# Editing a nanobody against a DUF4288 domain-containing protein

The target, a DUF4288 domain-containing protein from Bacteroidota: MTKLPEGMNWYLAKLVYQIVTGEGRHMPQFDIQYRLIRAEDTSWALEKAQILGKMGETSFSNVKNELVRWKFLAVEDISRIASLDDGEQVYGQIVEPGDPGEYVAMTRAKARRILEARAIGE

The starting nanobody, numbered sequentially along its chain: EVQLVESGGGLVQAGGSLRLFCAASGFTLGDYYIAWLRQAPGKRREWVALIKTDGSTAYADSVKDRFTISRDNAKNTVSLQMNSLKPEDTAIYFCARFTVYDLELWGQGTQVTVSS

This is the structural model for those sequences.
Amino acid sequence: MTKLPEGMNWYLAKLVYQIVTGEGRHMPQFDIQYRLIRAEDTSWALEKAQILGKMGETSFSNVKNELVRWKFLAVEDISRIASLDDGEQVYGQIVEPGDPGEYVAMTRAKARRILEARAIGE
Amino acid sequence: EVQLVESGGGLVQAGGSLRLFCAASGFTLGDYYIAWLRQAPGKRREWVALIKTDGSTAYADSVKDRFTISRDNAKNTVSLQMNSLKPEDTAIYFCARFTVYDLELWGQGTQVTVSS
């Protein structure tokens, strides 16, 4: 882990991009990126996050010669990280899904995949 | 010995235009992302315009269609053309060098004052 200079804080920024392919006939995709930011305060951390978001805009042509673009939408969240130590929380979110039973099932399925992958790769 | 120097600031009436310049020494501007930022008295520093290494540009919503950032690689300068200026554009304007992973380098700033 990189040491933090005196007077600086760590922030976690949530950047959201929309991925647009071709003439927009494709279902839009979204890329959610979490970035660690060093800054003296939250105001500057937010400004740096906005700059980073704009810097991350990119485009390329896919194999069908369609232009694929990452369009920066916003910094959706920014929060100070009090400590980067073992077991410290760096991100939290409360959600209220439309189908809680499906949410629980999906969560358990994702967790099971992690455990199965570790057992195979040990 | 690496530095950025802003110039071109001054007093202008609302509706007027002004062109700022940012000159780099000790490095090639075209190898970096260059941004203009501004800070009005008692307000937070905010980004204004960005030019990327490939020449593409981005603007804050508050200045879009009024301000234009451009780069002159031969002179190793970046400029900010500011049209249709408003009193709320009054600020110290800074140019800054950025990379995706790297240290911020700032100039000393140039004052722009827009009178009613």

All structures here are computed, and every verdict on binding is a prediction drawn from them, not a measurement.

## L50F/A58L

In the binder's CDR2, L50 rests against target K54 and M55, and A58 against K54. Is L50F/A58L a predicted improvement or a regression?

A regression. The variant has no reliable modelled pose, so its contacts are unknown. Either larger side chain might crowd target K54.

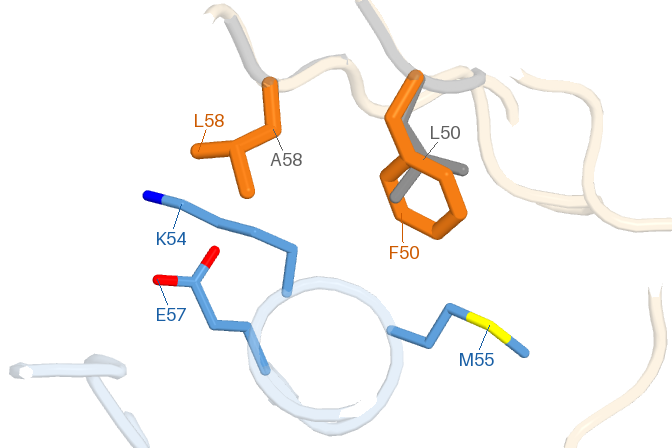
L50F/A58L overlaid on the earlier pose near target K54, M55 and E57, with old side chains gray, new ones orange and target residues blue. The close-ups each come from a single predicted structure, whose polar contacts are dashed; the discussion ignores those that don't recur across predictions.

## L50F

Binder L50 meets target K54 and M55. Is L50F alone predicted to bind worse than the incumbent, the best design so far?

No, it is equivalent, and the starting design stays. F50 keeps both contacts, which suggests that the previous setback came from A58L or the pairing.

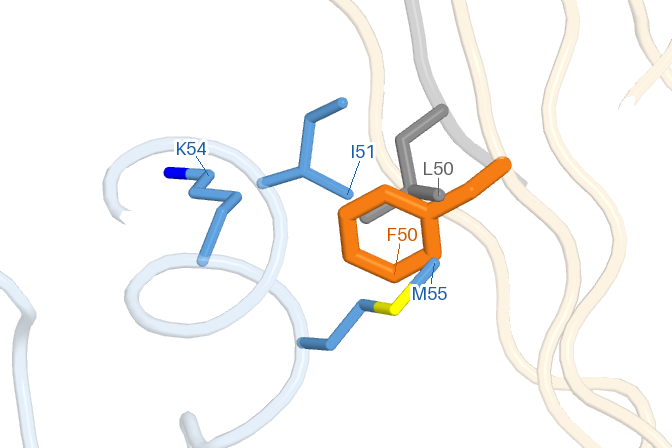
L50F with target I51, K54 and M55.

## A58S/V100G/E104D

Binder A58 touches target K54. In CDR3, V100 grazes target L52, while E104 hydrogen-bonds to target W44 and forms a salt bridge with K48. What would you expect from A58S/V100G/E104D?

Expect roughly unchanged binding, so the incumbent stands. S58 still meets target K54, and G100 brushes L52 and M55. The shorter D104 loses its partners, perhaps offset by a new salt bridge between binder D102 and target R38.

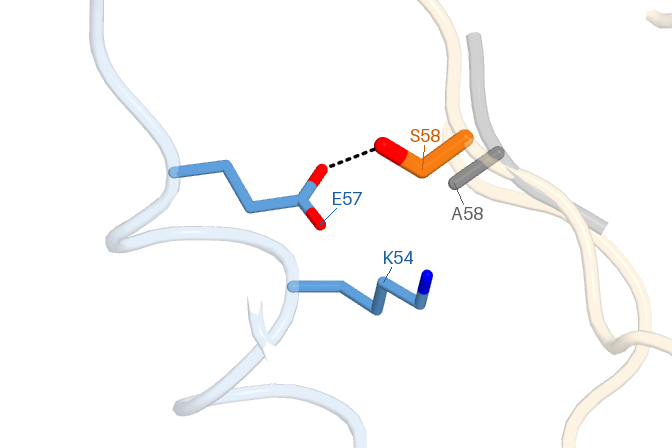
A58S with target K54 and E57.

## T99S

Binder T99, in CDR3, only skims target M55. How does T99S change predicted affinity?

It holds steady, and the edit is set aside. S99 has no lasting target contact, so the lost methyl group probably contributed little.

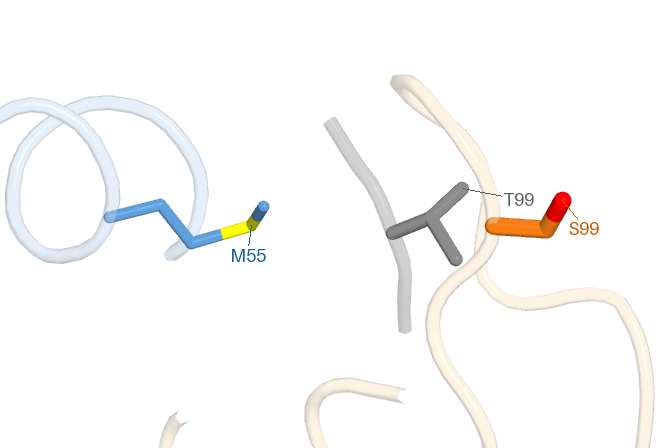
T99S with target M55.

## Y33V

Binder Y33, in CDR1, lies against target M55. Would Y33V make the modelled grip firmer?

Yes, firmer, and this variant becomes the incumbent. V33 still touches target M55, although binder L50 loses that contact and binder K52 loses its hydrogen bond to the target K54 backbone. The contacts do not explain the gain; a smaller side chain may simply fit better.

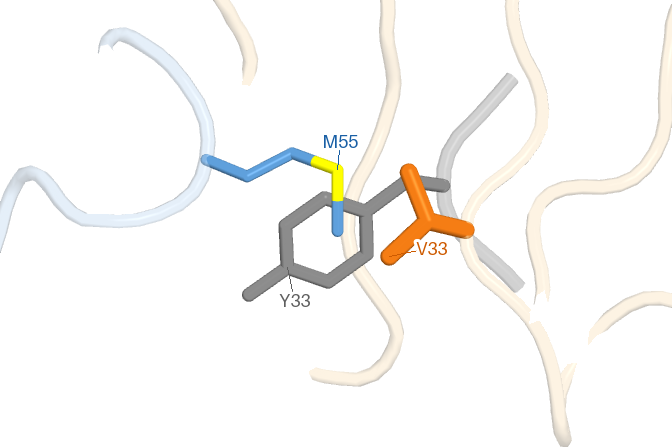
Y33V with target M55.

## I51F/F98W/V100G

Binder I51, in CDR2, makes no steady target contact. F98, in CDR3, covers target I51, L52 and M55, and V100 grazes L52. Does I51F/F98W/V100G tend to improve or spoil predicted binding?

It tends to improve it, and all three edits carry forward. W98 covers the same hydrophobic helix patch, while F51 and G100 have no stable contacts. Binder Y101 gains a backbone hydrogen bond to target K48, and binder K52 trades backbone bonds to target M55 and E57 for one to K54. Tryptophan's broader ring may suit the patch, but no edit can be credited alone.

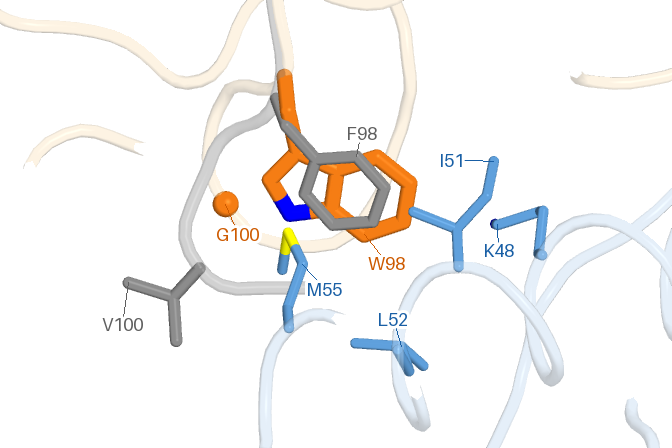
F98W/V100G with target K48, I51, L52 and M55.

## V33F/W98F/Y101F

Binder V33 touches target M55, W98 spans I51, L52 and M55, and Y101 has its backbone bond to K48. Is V33F/W98F/Y101F a predicted step forward or back?

A step back, so the incumbent remains. F33 keeps target M55, F98 lets go of L52, and F101 exchanges the hydrogen bond for contact with L52 and M55. Renewed bulk at 33 and a smaller ring at 98 are both plausible causes.

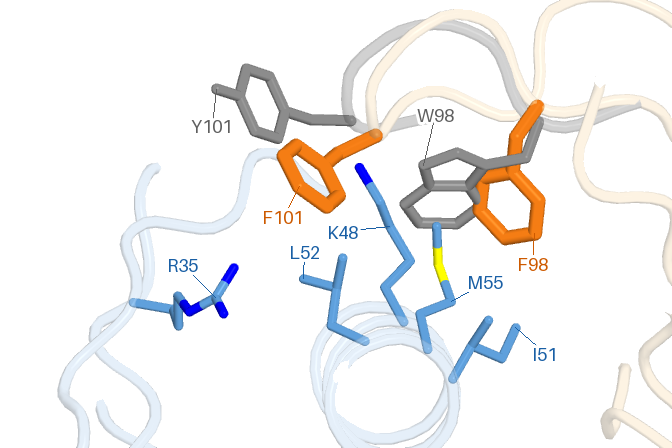
W98F/Y101F with target R35, K48, I51, L52 and M55.

## K52R

Binder K52, in CDR2, hydrogen-bonds to the target K54 backbone and leans on M55. Is K52R predicted to bind worse than the incumbent?

Yes, far worse, and it is dropped. R52 keeps the hydrogen bond but loses target M55. In these surroundings the bulkier arginine may be unable to settle, though one lost contact hardly explains so large a fall.

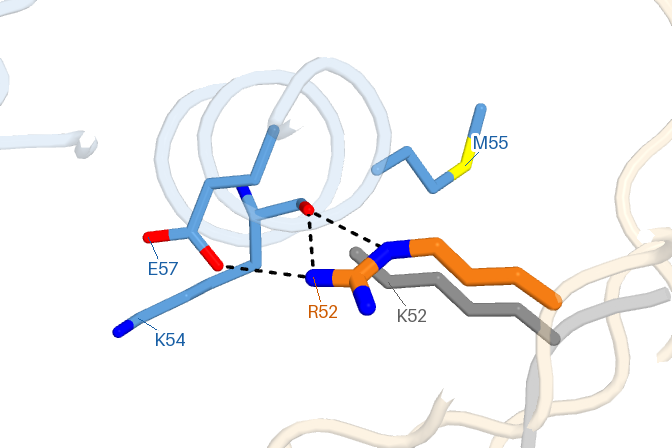
K52R with target K54, M55 and E57.

## A58L/D102T/L103I

Binder A58 touches target K54. In CDR3, D102 forms a salt bridge with target K48, and L103 rests on W44. What should you expect from A58L/D102T/L103I?

Expect much weaker binding; the incumbent stays. No trustworthy pose emerges. Threonine cannot supply the salt bridge, and both variants containing A58L have now lost their pose, but the causes cannot be separated.

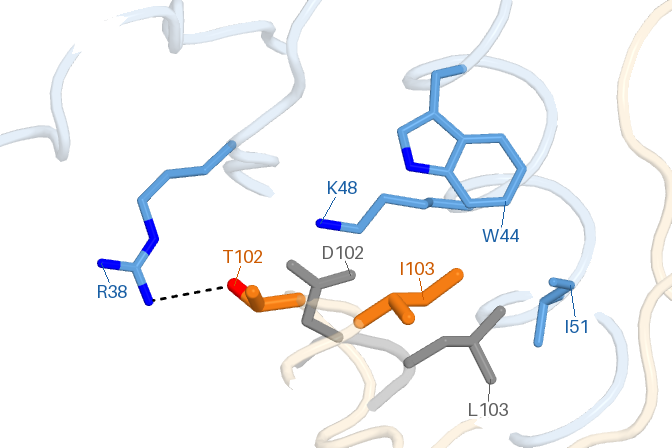
D102T/L103I with target R38, W44, K48 and I51.

## L50V/K52P/D102S

Binder L50 now contacts target I51, K52 holds the K54 backbone and M55, and D102 pairs with K48. What happens to predicted affinity with L50V/K52P/D102S?

It falls sharply, and the variant is discarded without a dependable pose. Proline cannot donate lysine's hydrogen bond and may distort CDR2, serine removes a charge, and valine shortens a hydrophobic contact. Any of these could contribute.

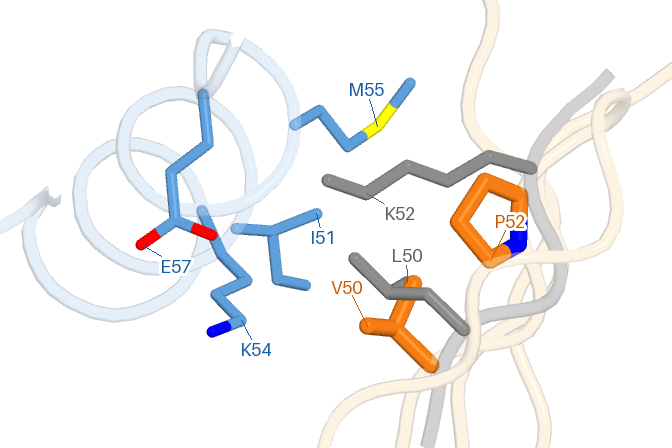
L50V/K52P with target I51, K54, M55 and E57.

## L50F/Y59L

In the binder's CDR2, L50 touches target I51, and Y59 just brushes K54. With L50F/Y59L, would the modelled binder hold on more firmly?

No, about as firmly as before, so neither edit is kept. F50 reaches target I51 and M55, while L59 makes no steady contact. The extra packing may be balanced by the loss of hydrogen bonds from binder K52 and Y101.

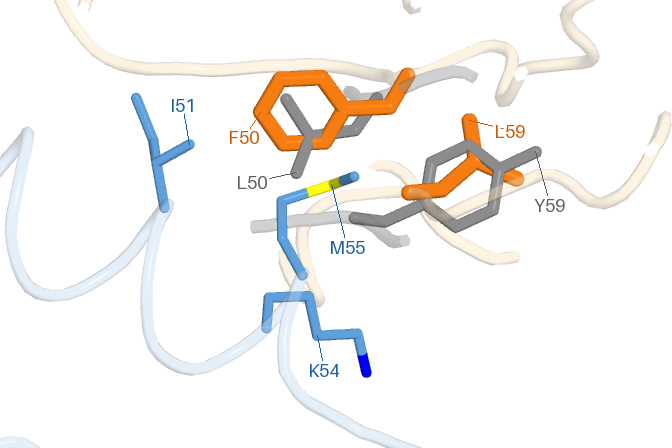
L50F/Y59L with target I51, K54 and M55.

## L50I

Binder L50 sits against target I51. Does L50I help or harm predicted binding?

It seems to do neither, and leucine stays. I50 touches target I51, K54 and M55 only lightly, so a hydrophobic residue of the same size apparently suffices.

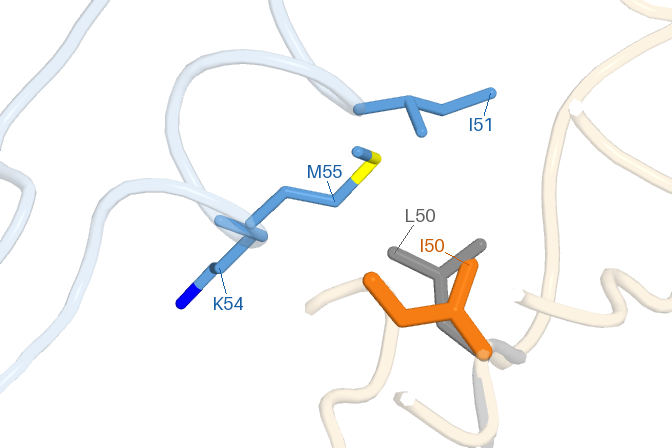
L50I with target I51, K54 and M55.

## V33G

Binder V33 contacts target M55. Is V33G a predicted improvement or a regression?

An improvement, giving a new incumbent. G33 hardly touches target M55, but binder L50 regains contact with it, while binder Y101 loses its backbone bond to target K48. Shrinking position 33 has helped twice, which suggests that space here lets neighbouring residues close around the methionine.

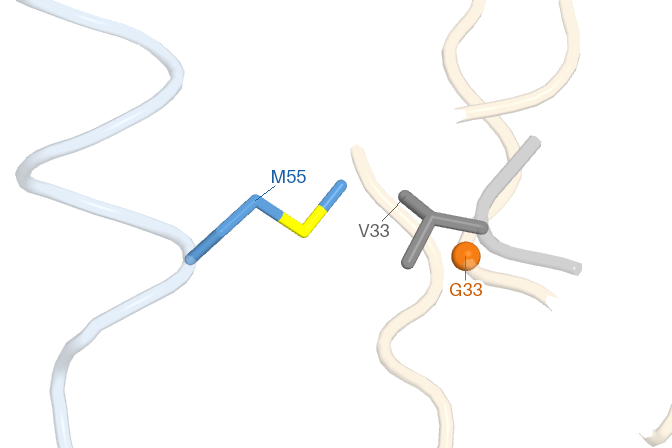
V33G with target M55.

## L50Y

Binder L50 now meets target I51, K54 and M55. Is L50Y predicted to bind worse than the incumbent?

Yes, much worse, and it is rejected, with no credible pose. Phenylalanine was tolerated in earlier designs, so the likely trouble is tyrosine's hydroxyl, which could be buried without a hydrogen-bonding partner.

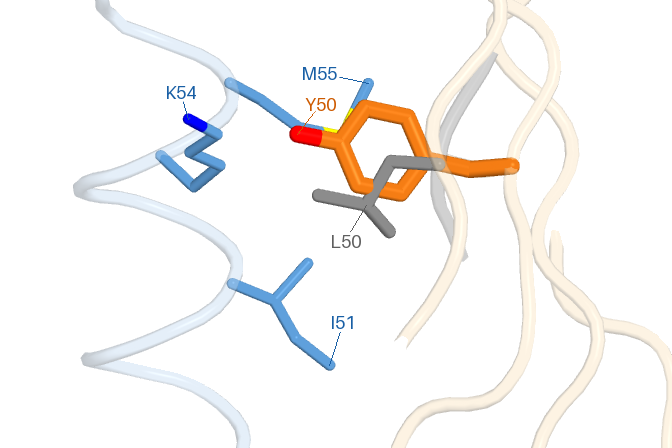
L50Y with target I51, K54 and M55.

## I34L

Binder I34, in CDR1, makes only glancing contact with target M55. What would you expect from I34L?

Expect much the same binding, which leaves the incumbent in place. L34 touches target M55 just as lightly, probably because this position usually faces into the nanobody's core.

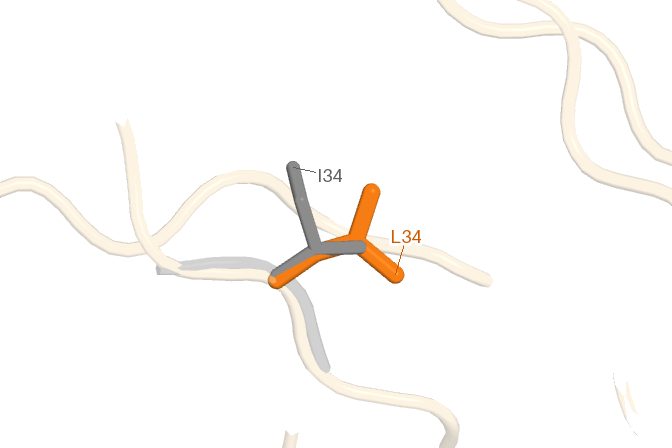
I34L, with no target residue near enough to draw.

## K52R/E104D

Binder K52 bonds to the target K54 backbone, touches M55 and now forms a salt bridge with E57. Binder E104 no longer has a steady target contact. How does predicted affinity respond to K52R/E104D?

It rises, and both edits are kept. R52 retains lysine's contacts and adds a hydrogen bond to the target M55 backbone, while D104 makes no steady contact. K52R alone did badly beside V33, so G33 may have made room for arginine, though a contribution from E104D cannot be excluded.

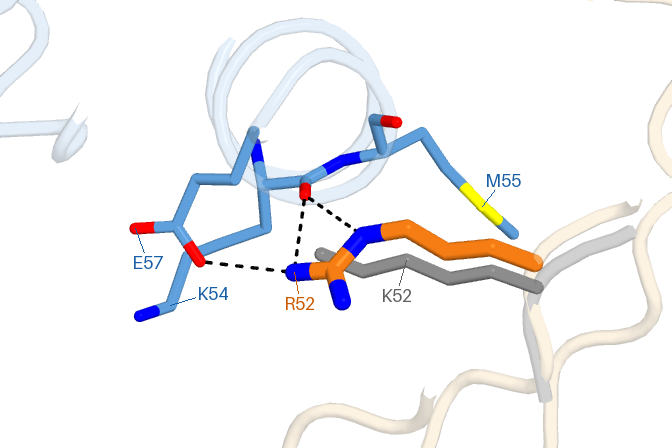
K52R with target K54, M55 and E57.

## What the target wants

The best design overall carries Y33G/I51F/K52R/F98W/V100G/E104D and is predicted to bind far better than the start: EVQLVESGGGLVQAGGSLRLFCAASGFTLGDYGIAWLRQAPGKRREWVALFRTDGSTAYADSVKDRFTISRDNAKNTVSLQMNSLKPEDTAIYFCARWTGYDLDLWGQGTQVTVSS

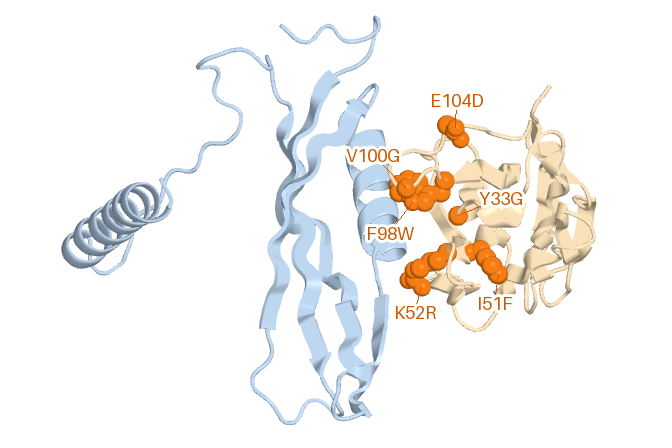
The final complex, with the target pale blue, the binder pale orange and side chains that differ from the start as orange spheres.

The predictions favor hydrophobic cover along the target's helix. Binder W98 lies over target I51, L52 and M55, and binder L50 meets K54 and M55. Framework residues L37, R45 and W106 join CDR3's L103 around target W44, while binder W47 rests on target I51 and K54 and makes a backbone hydrogen bond to E47. The framework was never edited, so its role is inferred from contacts alone.

Around this core, the models favor complementary charges: binder R44 with target D41, binder D102 with target K48, and binder R52 with target E57. Position 52 appears to need a long, positive hydrogen-bond donor, with arginine favored only alongside G33 and D104.

The predictions also favor a very small residue at binder position 33 and a nonpolar one at 50, where leucine, isoleucine and phenylalanine perform alike. They argue against bulk at 33 and tyrosine at 50. Leucine at 58, proline at 52 and an uncharged residue at 102 also look risky, although each was tried only in combination.